User: The target is a PadR family transcriptional regulator from Streptomyces, or perhaps one domain of it. The binder is a nanobody.
Target sequence: MKTSLSLLRVLAALLEKPDDLAYGYDLMKATGLRSGSLYPILARLTAEGWVTRETEESRPSEGPARRYYRLTAHGAAEARRELASAATGLTFGHRPHLGVSGA
Starting nanobody sequence: EVQLVESGGGLVQPGGSLRLSCAASGFIFQLFSMAWFRQAPGKEREFVAESGLMSGVTYGASVVGRFTMSRDDSKNTVYLQMNSLRAEDTAVYYCAALLVVNRGGPYDYWGQGTLVTVSS

A model of the two together, with the target as the first chain:
């Protein structure tokens, strides 16, 4: 999966409470992403098996059924690796010190 | 280079109000939980408040109901609104940042602090 800043923002939001439901609206607020950026990312995460997308079983209002996302065990492990790798390599475009840079 | 810079501290009378700010730079702000801590002279550092990415704000018992923390991602800034101040709120207030994958360990970054004095 291609890593981007928007992807990292989504993963960090999901990992704050990895066992909890995450609604798309709440993810937009937490990440600052608009729906046109957020939902393609969520679709990729769903297709890769990192999250499950579910619909509320009961309709708490007269509005449309709300959709929510939950990290899978695989997704949580992968998300932690992506964020840890990004933190380790925060000199943008450079690998961790233990590797040799091809400069 | 990472910086957390607190501002807004000062002298205030009991019952008064003060608003602290913490401006962050040098890291991807939206990846971090942000927190306020305080330390009075001769005391251990005390948790004040934390604003998560998805979760609301958690407050320390001594400040709940009086302090309000907020977060503005567009300005890379967190705020602490302190109302109904008491003498025991006198402390140096610190801003801190924690990457979510490091939860359970020490905070990644700390500011230098801003002094709040509550005195008659």
């Amino acid at each position: 999966m291609k890593t981007s800043l928007s992807l990292l923002r989504v993963l960090a939001a999901l990992l704050e409470k990895p066992d909890d439901l995450a609604y798309g609206y709440d993810l937009m607020k937490a990440t600052g992403l608009r729906s046109g950026s957020l939902y393609p990312i969520l679709a990729r995460l769903t297709a890769e098996g990192w999250v499950t997308r579910e619909t509320e079983e009961s309709r708490p209002s007269e509005g449309p059924a709300r959709r929510y996302y939950r990290l899978t065990a695989h997704g949580a492990a992968e998300a932690r690796r992506e964020l840890a790798s990004a933190a380790t390599g925060l000199t943008f475009g450079h690998r961790p010190h233990l590797g040799v840079s091809g400069a | 280079e990472v910086q957390l810079v607190e501002s807004g501290g000062g002298l205030v009378q009991p019952g008064g109000s003060l608003r602290l700010s913490c401006a962050a730079s040098g890291f991807i702000f939206q990846l971090f939980s942000m927190a306020w801590f305080r330390q009075a002279p001769g005391k251990e550092r005390e948790f004040v408040a934390e604003s998560g990415l998805m979760s609301g704000v958690t407050y320390g018992a001594s400040v709940v109901g009086r302090f309000t923390m907020s977060r503005d991602d567009s300005k890379n800034t967190v705020y602490l609104q302190m109302n109904s101040l008491r003498a025991e709120d006198t402390a140096v207030y610190y801003c801190a940042a924690l990457l979510v994958v490091n939860r359970g360990g020490p905070y990644d970054y700390w500011g230098q602090g801003t002094l709040v004095t509550v005195s008659s």
Where does the nanobody sit?

Reply: On a mostly helical, greasy face of the target with charges around it. In CDR1, I28 touches the target's L5, Q30 meets R9, and L31 lies against L8, R9 and L83. In CDR2, L53 covers A12 and M54 sits among A13, D26, L27 and A30. The backbones of L53, M54 and S55 all hydrogen-bond to E16, as does the S55 side chain. In CDR3, V100 meets A12, L15 and E16, while V101 meets R80 and L83. Residues are numbered sequentially along each chain. Everything here, poses and rankings alike, is a computer prediction, not an assay result, so whether any design really binds is unknown.

User: Take L31V in CDR1 with V100L in CDR3. How does that design fare?

Reply: It is expected to be a weaker binder, so the starting design remains the working design. V31 keeps L8 and L83 but swaps R9 for A12. L100 keeps A12 and loses L15 and E16. The pose also shifts. Valine's smaller size may cost reach at 31, but the two mutations aren't separated.

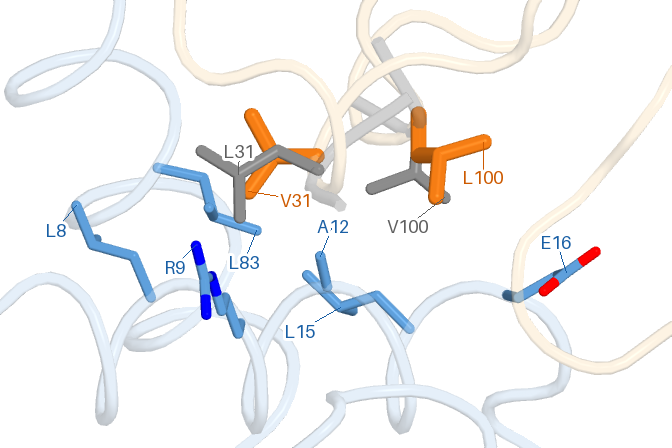
L31V and V100L near the target's L8, R9, A12, L15, E16 and L83; old side chains are gray, new ones orange and target residues blue. Each close-up shows one of several predicted models, with close polar atoms joined by dashes; a bond that most other predictions lack is treated as absent in the text.

User: And I28V and S33L in CDR1, with L99V in CDR3?

Reply: Predicted binding is about the same, and the working design stays as it was. V28 keeps L5 and adds L90, and L33 rests on E16, which S33 only grazes. V99 loses the slight contact L99 had with L83 and A87. With the pose shifting too, small gains and losses may simply cancel.

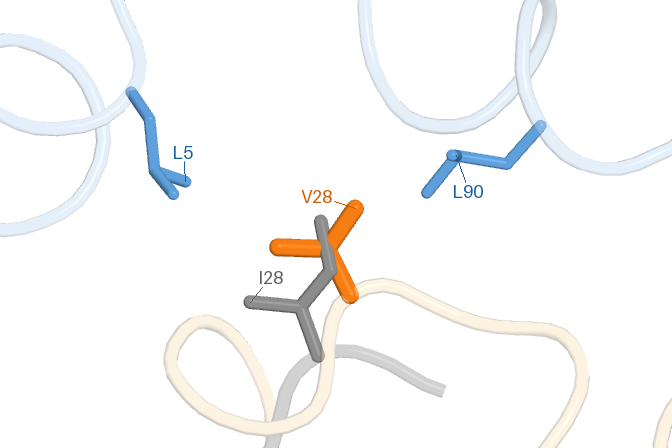
I28V beside the target's L5 and L90.

User: Next, G52N in CDR2 and V101T in CDR3.

Reply: This design is predicted to improve binding, and both mutations carry forward. Their own contacts hardly change: N52 grazes E16 as G52 did, and T101 still touches R80 and L83. What's new is a salt bridge between the binder's D73, outside the CDRs, and the target's R9. That pairing of opposite charges may help, though neither mutated residue makes it.

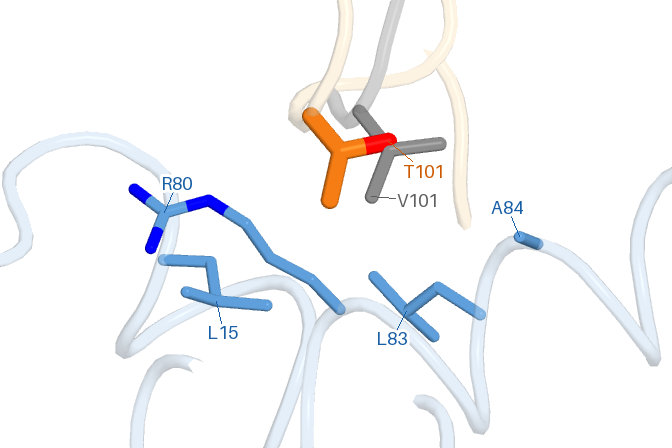
V101T with the target's L15, R80, L83 and A84.

User: From there, what do N52D and S55T in CDR2 do, together with L99V in CDR3?

Reply: They give what is expected to be a far weaker binder, and the working design is kept. N52 sat near E16, S55 held E16 through its backbone, and L99 lay against A87. The model can't place the new design reliably, so its contacts can't be read. One likely problem is D52, whose negative charge would sit near E16's.

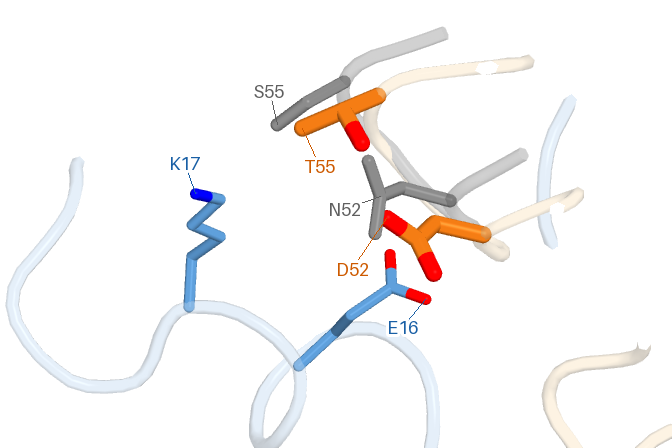
S55T and N52D near the target's E16 and K17.

User: I28V and L31G in CDR1, plus V100Y in CDR3?

Reply: That combination is predicted to impair binding severely, so it is dropped. L31 covers L8, R9 and L83, V100 meets A12 and E16, and I28 only brushes L5, L8 and A86. No dependable pose emerges for the new design. Glycine has no side chain to replace leucine's contacts, which may be part of the trouble, but Y100 could matter too.

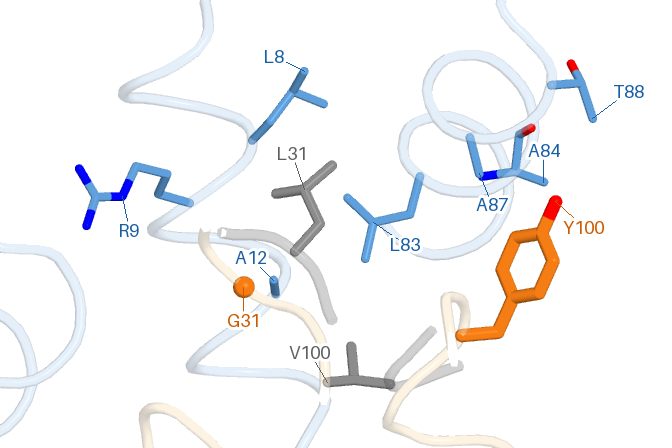
V100Y and L31G, laid onto the earlier design's pose, near the target's L8, R9, A12, L83, A84, A87 and T88.

User: Now L31F in CDR1, M54F in CDR2 and R103G in CDR3.

Reply: A far weaker binder is expected, and the working design doesn't change. Before, L31 contacted L8, R9 and L83, M54 nestled among A13, E16, D26, L27 and A30, and R103 formed a salt bridge with E16. The new pose is too uncertain to interpret. Glycine cannot carry the charge that paired with E16, a plausible loss, but the two phenylalanines remain suspects.

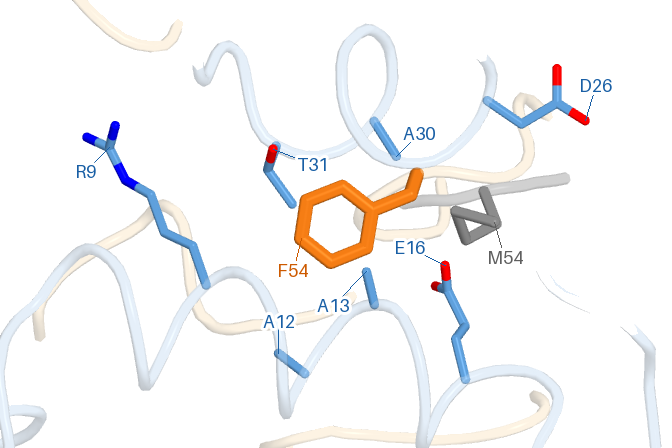
M54F near the target's R9, A12, A13, E16, D26, A30 and T31.

User: What about N52E and L53Y, side by side in CDR2?

Reply: The pair is predicted to impair binding badly, and neither mutation is kept. N52 grazes E16, while L53 covers A12 and hydrogen-bonds to E16 through its backbone. The prediction offers no trustworthy placement afterward. E52 would bring a negative charge toward E16, as D52 would have, so repulsion is a reasonable guess; the larger Y53 may add to it.

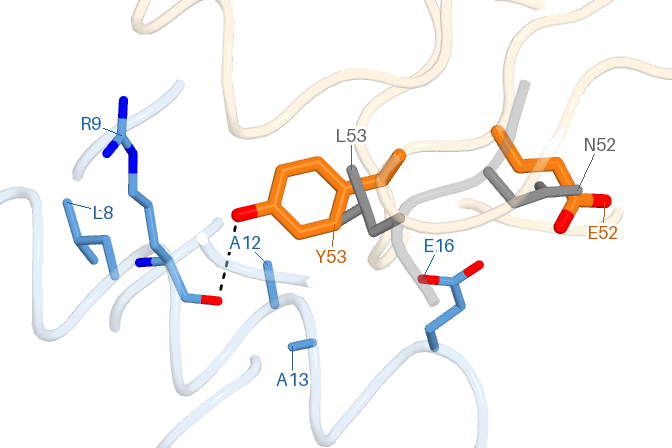
L53Y and N52E near the target's L8, R9, A12, A13 and E16.

User: V100I and R103N, both in CDR3?

Reply: This one is expected to be a far weaker binder, leaving the working design in place. Here the contacts can be compared. I100 keeps A12 but trades E16 for L15. N103 merely skims L15, E16 and P18, and R103's salt bridge with E16 is gone. Asparagine is uncharged, so it can't restore that pairing, which probably contributes.

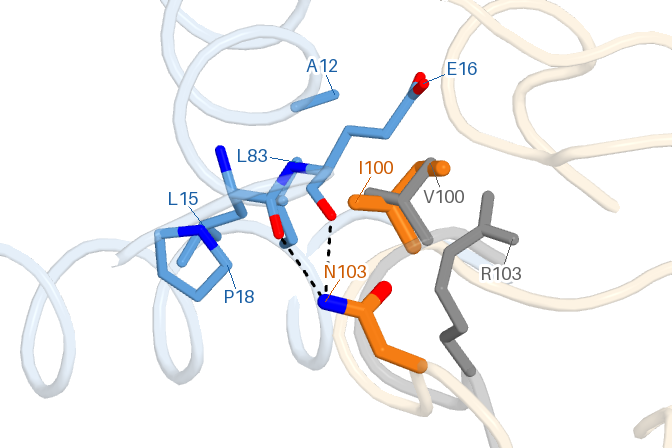
V100I and R103N near the target's A12, L15, E16, P18 and L83.

User: F32W in CDR1, S55G in CDR2 and V100E in CDR3?

Reply: Binding is predicted to be far weaker, so the design is set aside. F32 had no steady contact, S55 held E16 through its backbone, and V100 touched A12 and E16. The new arrangement can't be modelled with confidence. E100 would put a negative charge where valine met E16, a likely clash of like charges, though the other two mutations aren't cleared.

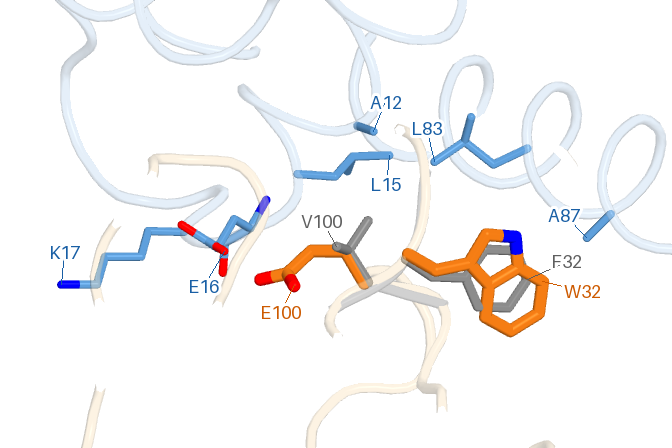
V100E and F32W, laid onto the earlier design's pose, near the target's A12, L15, E16, K17, L83 and A87.

User: N52G and M54F in CDR2, with D108S in CDR3?

Reply: It is expected to be a much weaker binder, and the working design stands. N52 only grazed E16 and D108 had no steady contact, whereas M54 touched A13, E16, D26, L27 and A30 and held E16 through its backbone. The new pose is unreliable. M54F may be the costliest change, since phenylalanine's rigid ring replaces a flexible chain in a crowded spot, but nothing isolates it.

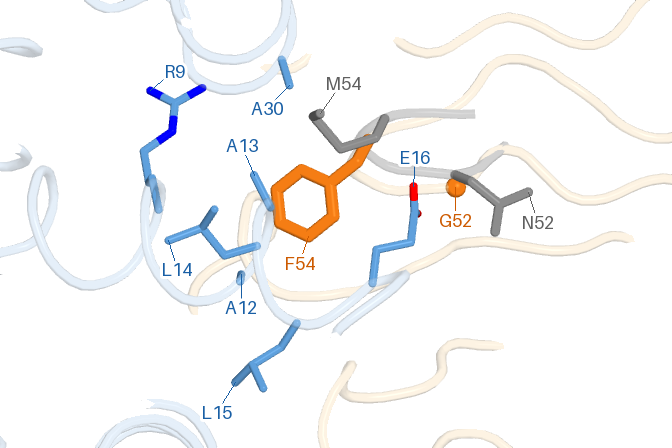
M54F and N52G, laid onto the earlier design's pose, near the target's R9, A12, A13, L14, L15, E16 and A30.

User: I28V in CDR1, then L99Y and R103N in CDR3?

Reply: Predicted binding drops sharply, and none of the three is adopted. Some contacts do appear: Y99 lies on L83 and A87 and its side chain hydrogen-bonds to L83's backbone, V28 meets L5 and L90, and S55 hydrogen-bonds to K17. Against that, R103 loses its salt bridge with E16, D73 loses its own with R9, and L31 leaves L83. Losing two charge pairs may outweigh the gains.

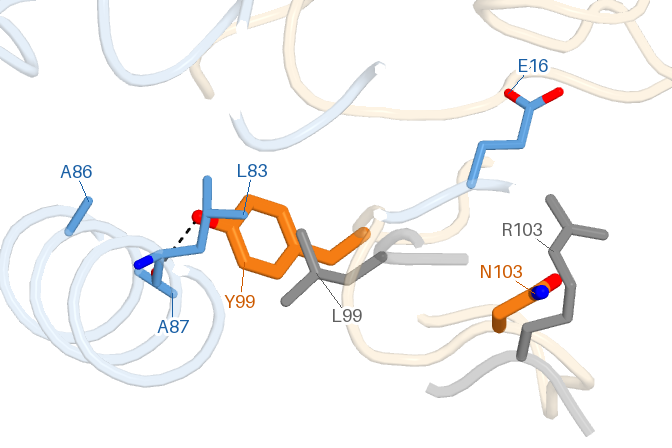
L99Y and R103N near the target's E16, L83, A86 and A87.

User: I28P and S33Y, both in CDR1?

Reply: The design is expected to be a far weaker binder, so the working design remains. Yet I28 only brushed L5, L8 and A86, and S33 only grazed E16. The model finds no settled pose for the new version, and these slight contacts don't explain so large a drop.

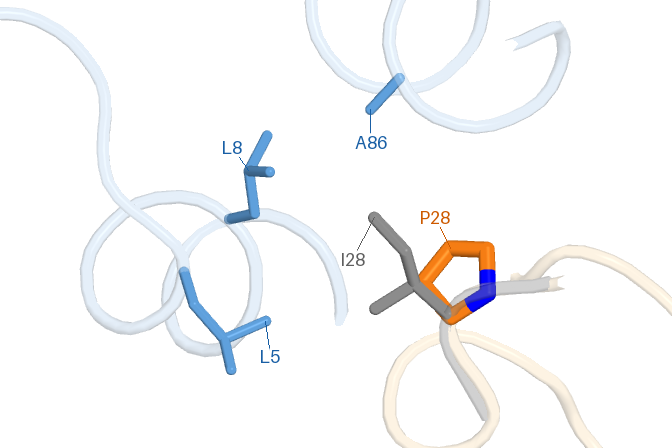
I28P, laid onto the earlier design's pose, near the target's L5, L8 and A86.

User: I28T in CDR1, with L99F and N102S in CDR3?

Reply: These mutations are predicted to impair binding strongly and aren't carried forward. T28 grazes L5 alone, F99 keeps A87 and adds L83, and position 102 has no steady contact before or after. The pose shifts, but the listed contacts don't account for the size of the loss.

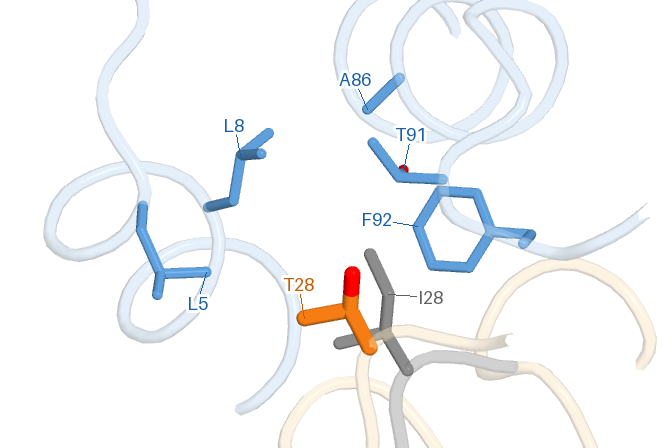
I28T near the target's L5, L8, A86, T91 and F92.

User: Two tryptophans: Q30W in CDR1 and T101W in CDR3?

Reply: A far weaker binder is expected, and the working design is retained. The contacts actually multiply: W30 reaches L5, L8, R9 and A12, and W101 reaches L15, R80, L83 and A84. N52 and R103 now press on E16, and S55 hydrogen-bonds to K17. But L31 loses L8 and the pose shifts. Perhaps side chains this large fit only by disturbing the rest of the interface.

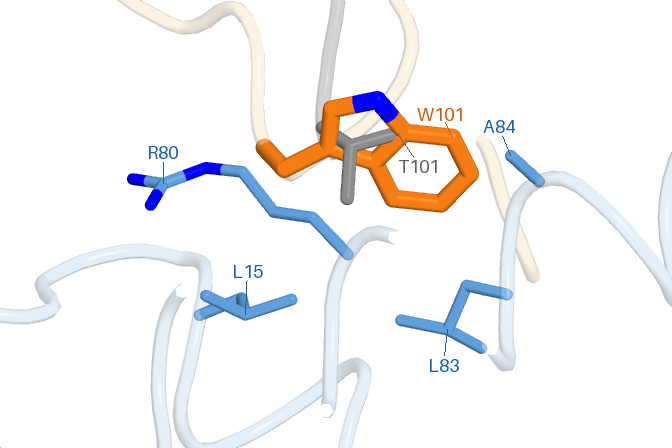
T101W near the target's L15, R80, L83 and A84.

User: F32Y in CDR1, N52Y in CDR2 and T101I in CDR3?

Reply: Together they are predicted to improve binding, and they become part of the working design. Y52 now lies against E16, which N52 only grazed. I101 keeps R80 and L83 and gains A84, while Y32 just brushes A87. Isoleucine is greasier than threonine, which should suit L83 and A84, though the credit can't be divided among the three.

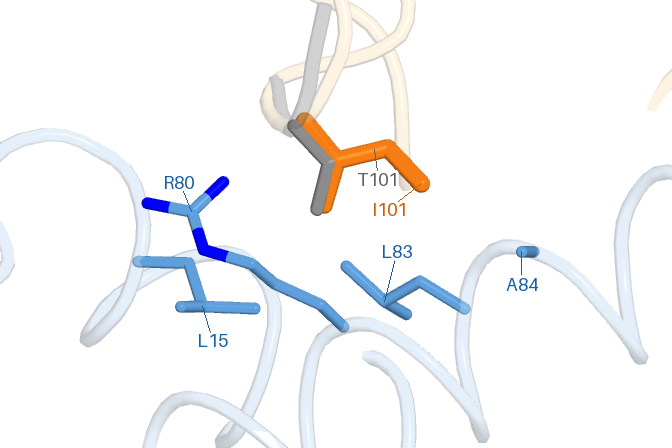
T101I near the target's L15, R80, L83 and A84.

User: On that design, Y32L in CDR1, L53V in CDR2 and L99V in CDR3?

Reply: It is expected to be a far weaker binder, so the mutations are left out. L53 covered A12 and E16 and held E16 through its backbone; Y32 and L99 made only slight contacts, with A87 and with L83 and A87. The model loses its grip on the pose. Valine is shorter than leucine and may fill position 53 poorly, but the trio isn't separated.

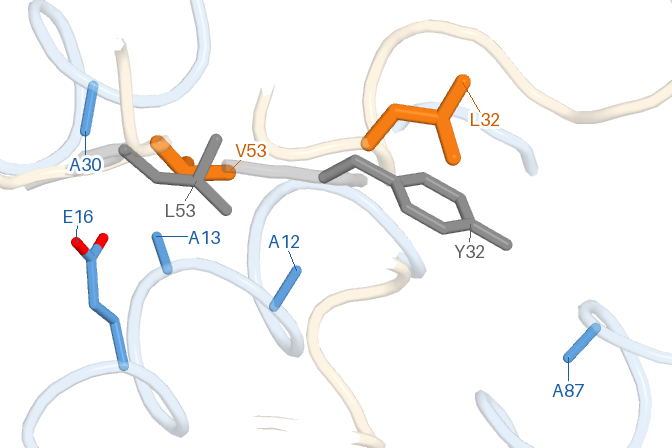
L53V and Y32L near the target's A12, A13, E16, A30 and A87.

User: V100Y and I101Y, neighbors in CDR3?

Reply: Binding is predicted to be far weaker, and the working design stays put. V100 loses A12 and I101 loses R80, L83 and A84; each new tyrosine only skims L15. M54 now touches E16, the S55 side chain hydrogen-bonds to E16, and L99 meets L83, but that doesn't compensate. The tyrosines are probably too large for the space the smaller side chains filled.

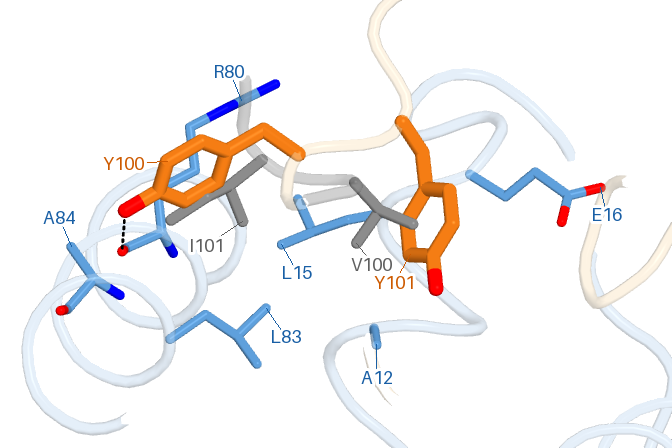
I101Y and V100Y, with the old binder laid onto the new pose, near the target's A12, L15, E16, R80, L83 and A84.

User: L31D in CDR1, L53F in CDR2 and I101V in CDR3?

Reply: This design is expected to be a far weaker binder and isn't adopted. L31 met L8, R9 and L83, L53 met A12 and E16, and I101 met R80, L83 and A84. No dependable pose replaces them. A charged aspartate is a poor match for L8 and L83, a likely factor, but the mutations at 53 and 101 came with it.

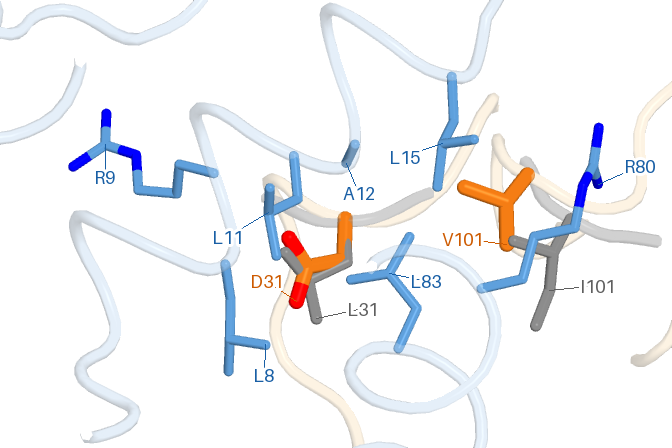
I101V and L31D, laid onto the earlier design's pose, near the target's L8, R9, L11, A12, L15, R80 and L83.

User: So which design is best overall?

Reply: The one that gained F32Y, N52Y and T101I. Relative to the start, it carries F32Y, G52Y and V101I, and it is predicted to be a far stronger binder.
Final nanobody sequence: EVQLVESGGGLVQPGGSLRLSCAASGFIFQLYSMAWFRQAPGKEREFVAESYLMSGVTYGASVVGRFTMSRDDSKNTVYLQMNSLRAEDTAVYYCAALLVINRGGPYDYWGQGTLVTVSS

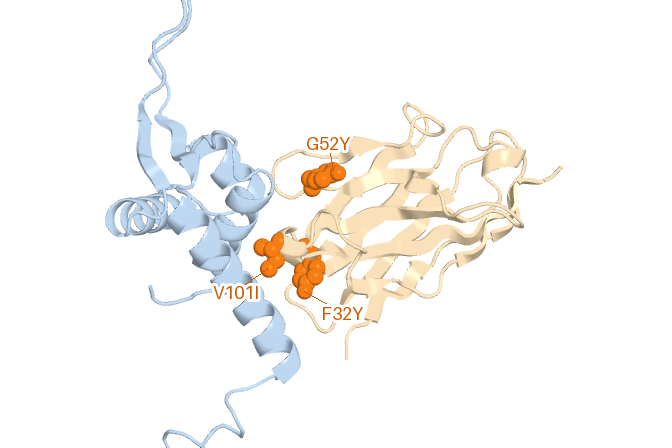
The whole final complex, with the target pale blue, the binder pale orange, and the side chains that differ from the start shown as orange spheres.

User: What does this target want from a binder?

Reply: The predictions favor medium-sized greasy side chains against its helices, with E16 well satisfied. Leucine suits 31, against L8, R9 and L83, and 53, over A12 and E16. Every replacement tried at either position came with a predicted loss, always in company. Methionine suits 54, among A13, D26, L27 and A30; phenylalanine failed there in two combinations. Valine suits 100, beside A12, and isoleucine 101, against R80, L83 and A84. Valine and threonine also served at 101 in earlier working designs, but designs with tryptophan or tyrosine there fared far worse.

Around E16, the backbones of 53, 54 and 55 provide hydrogen bonds, and Y52 adds contact. Acidic residues at 52 or 100 are best avoided, since they bring like charge close. Keeping R103 also looks prudent: it paired with E16 in the earlier working design, and all three designs that replaced it were predicted to be far weaker, though that pair isn't among the final model's main contacts. Q30 sits on R9 and is worth keeping, as its one replacement, tryptophan, came with a large loss.

Finally, more contact isn't automatically better: the double-tryptophan design touched more of the target and still ranked far lower. Since nearly all these mutations came in groups, each preference is a lead to test singly, not a settled rule.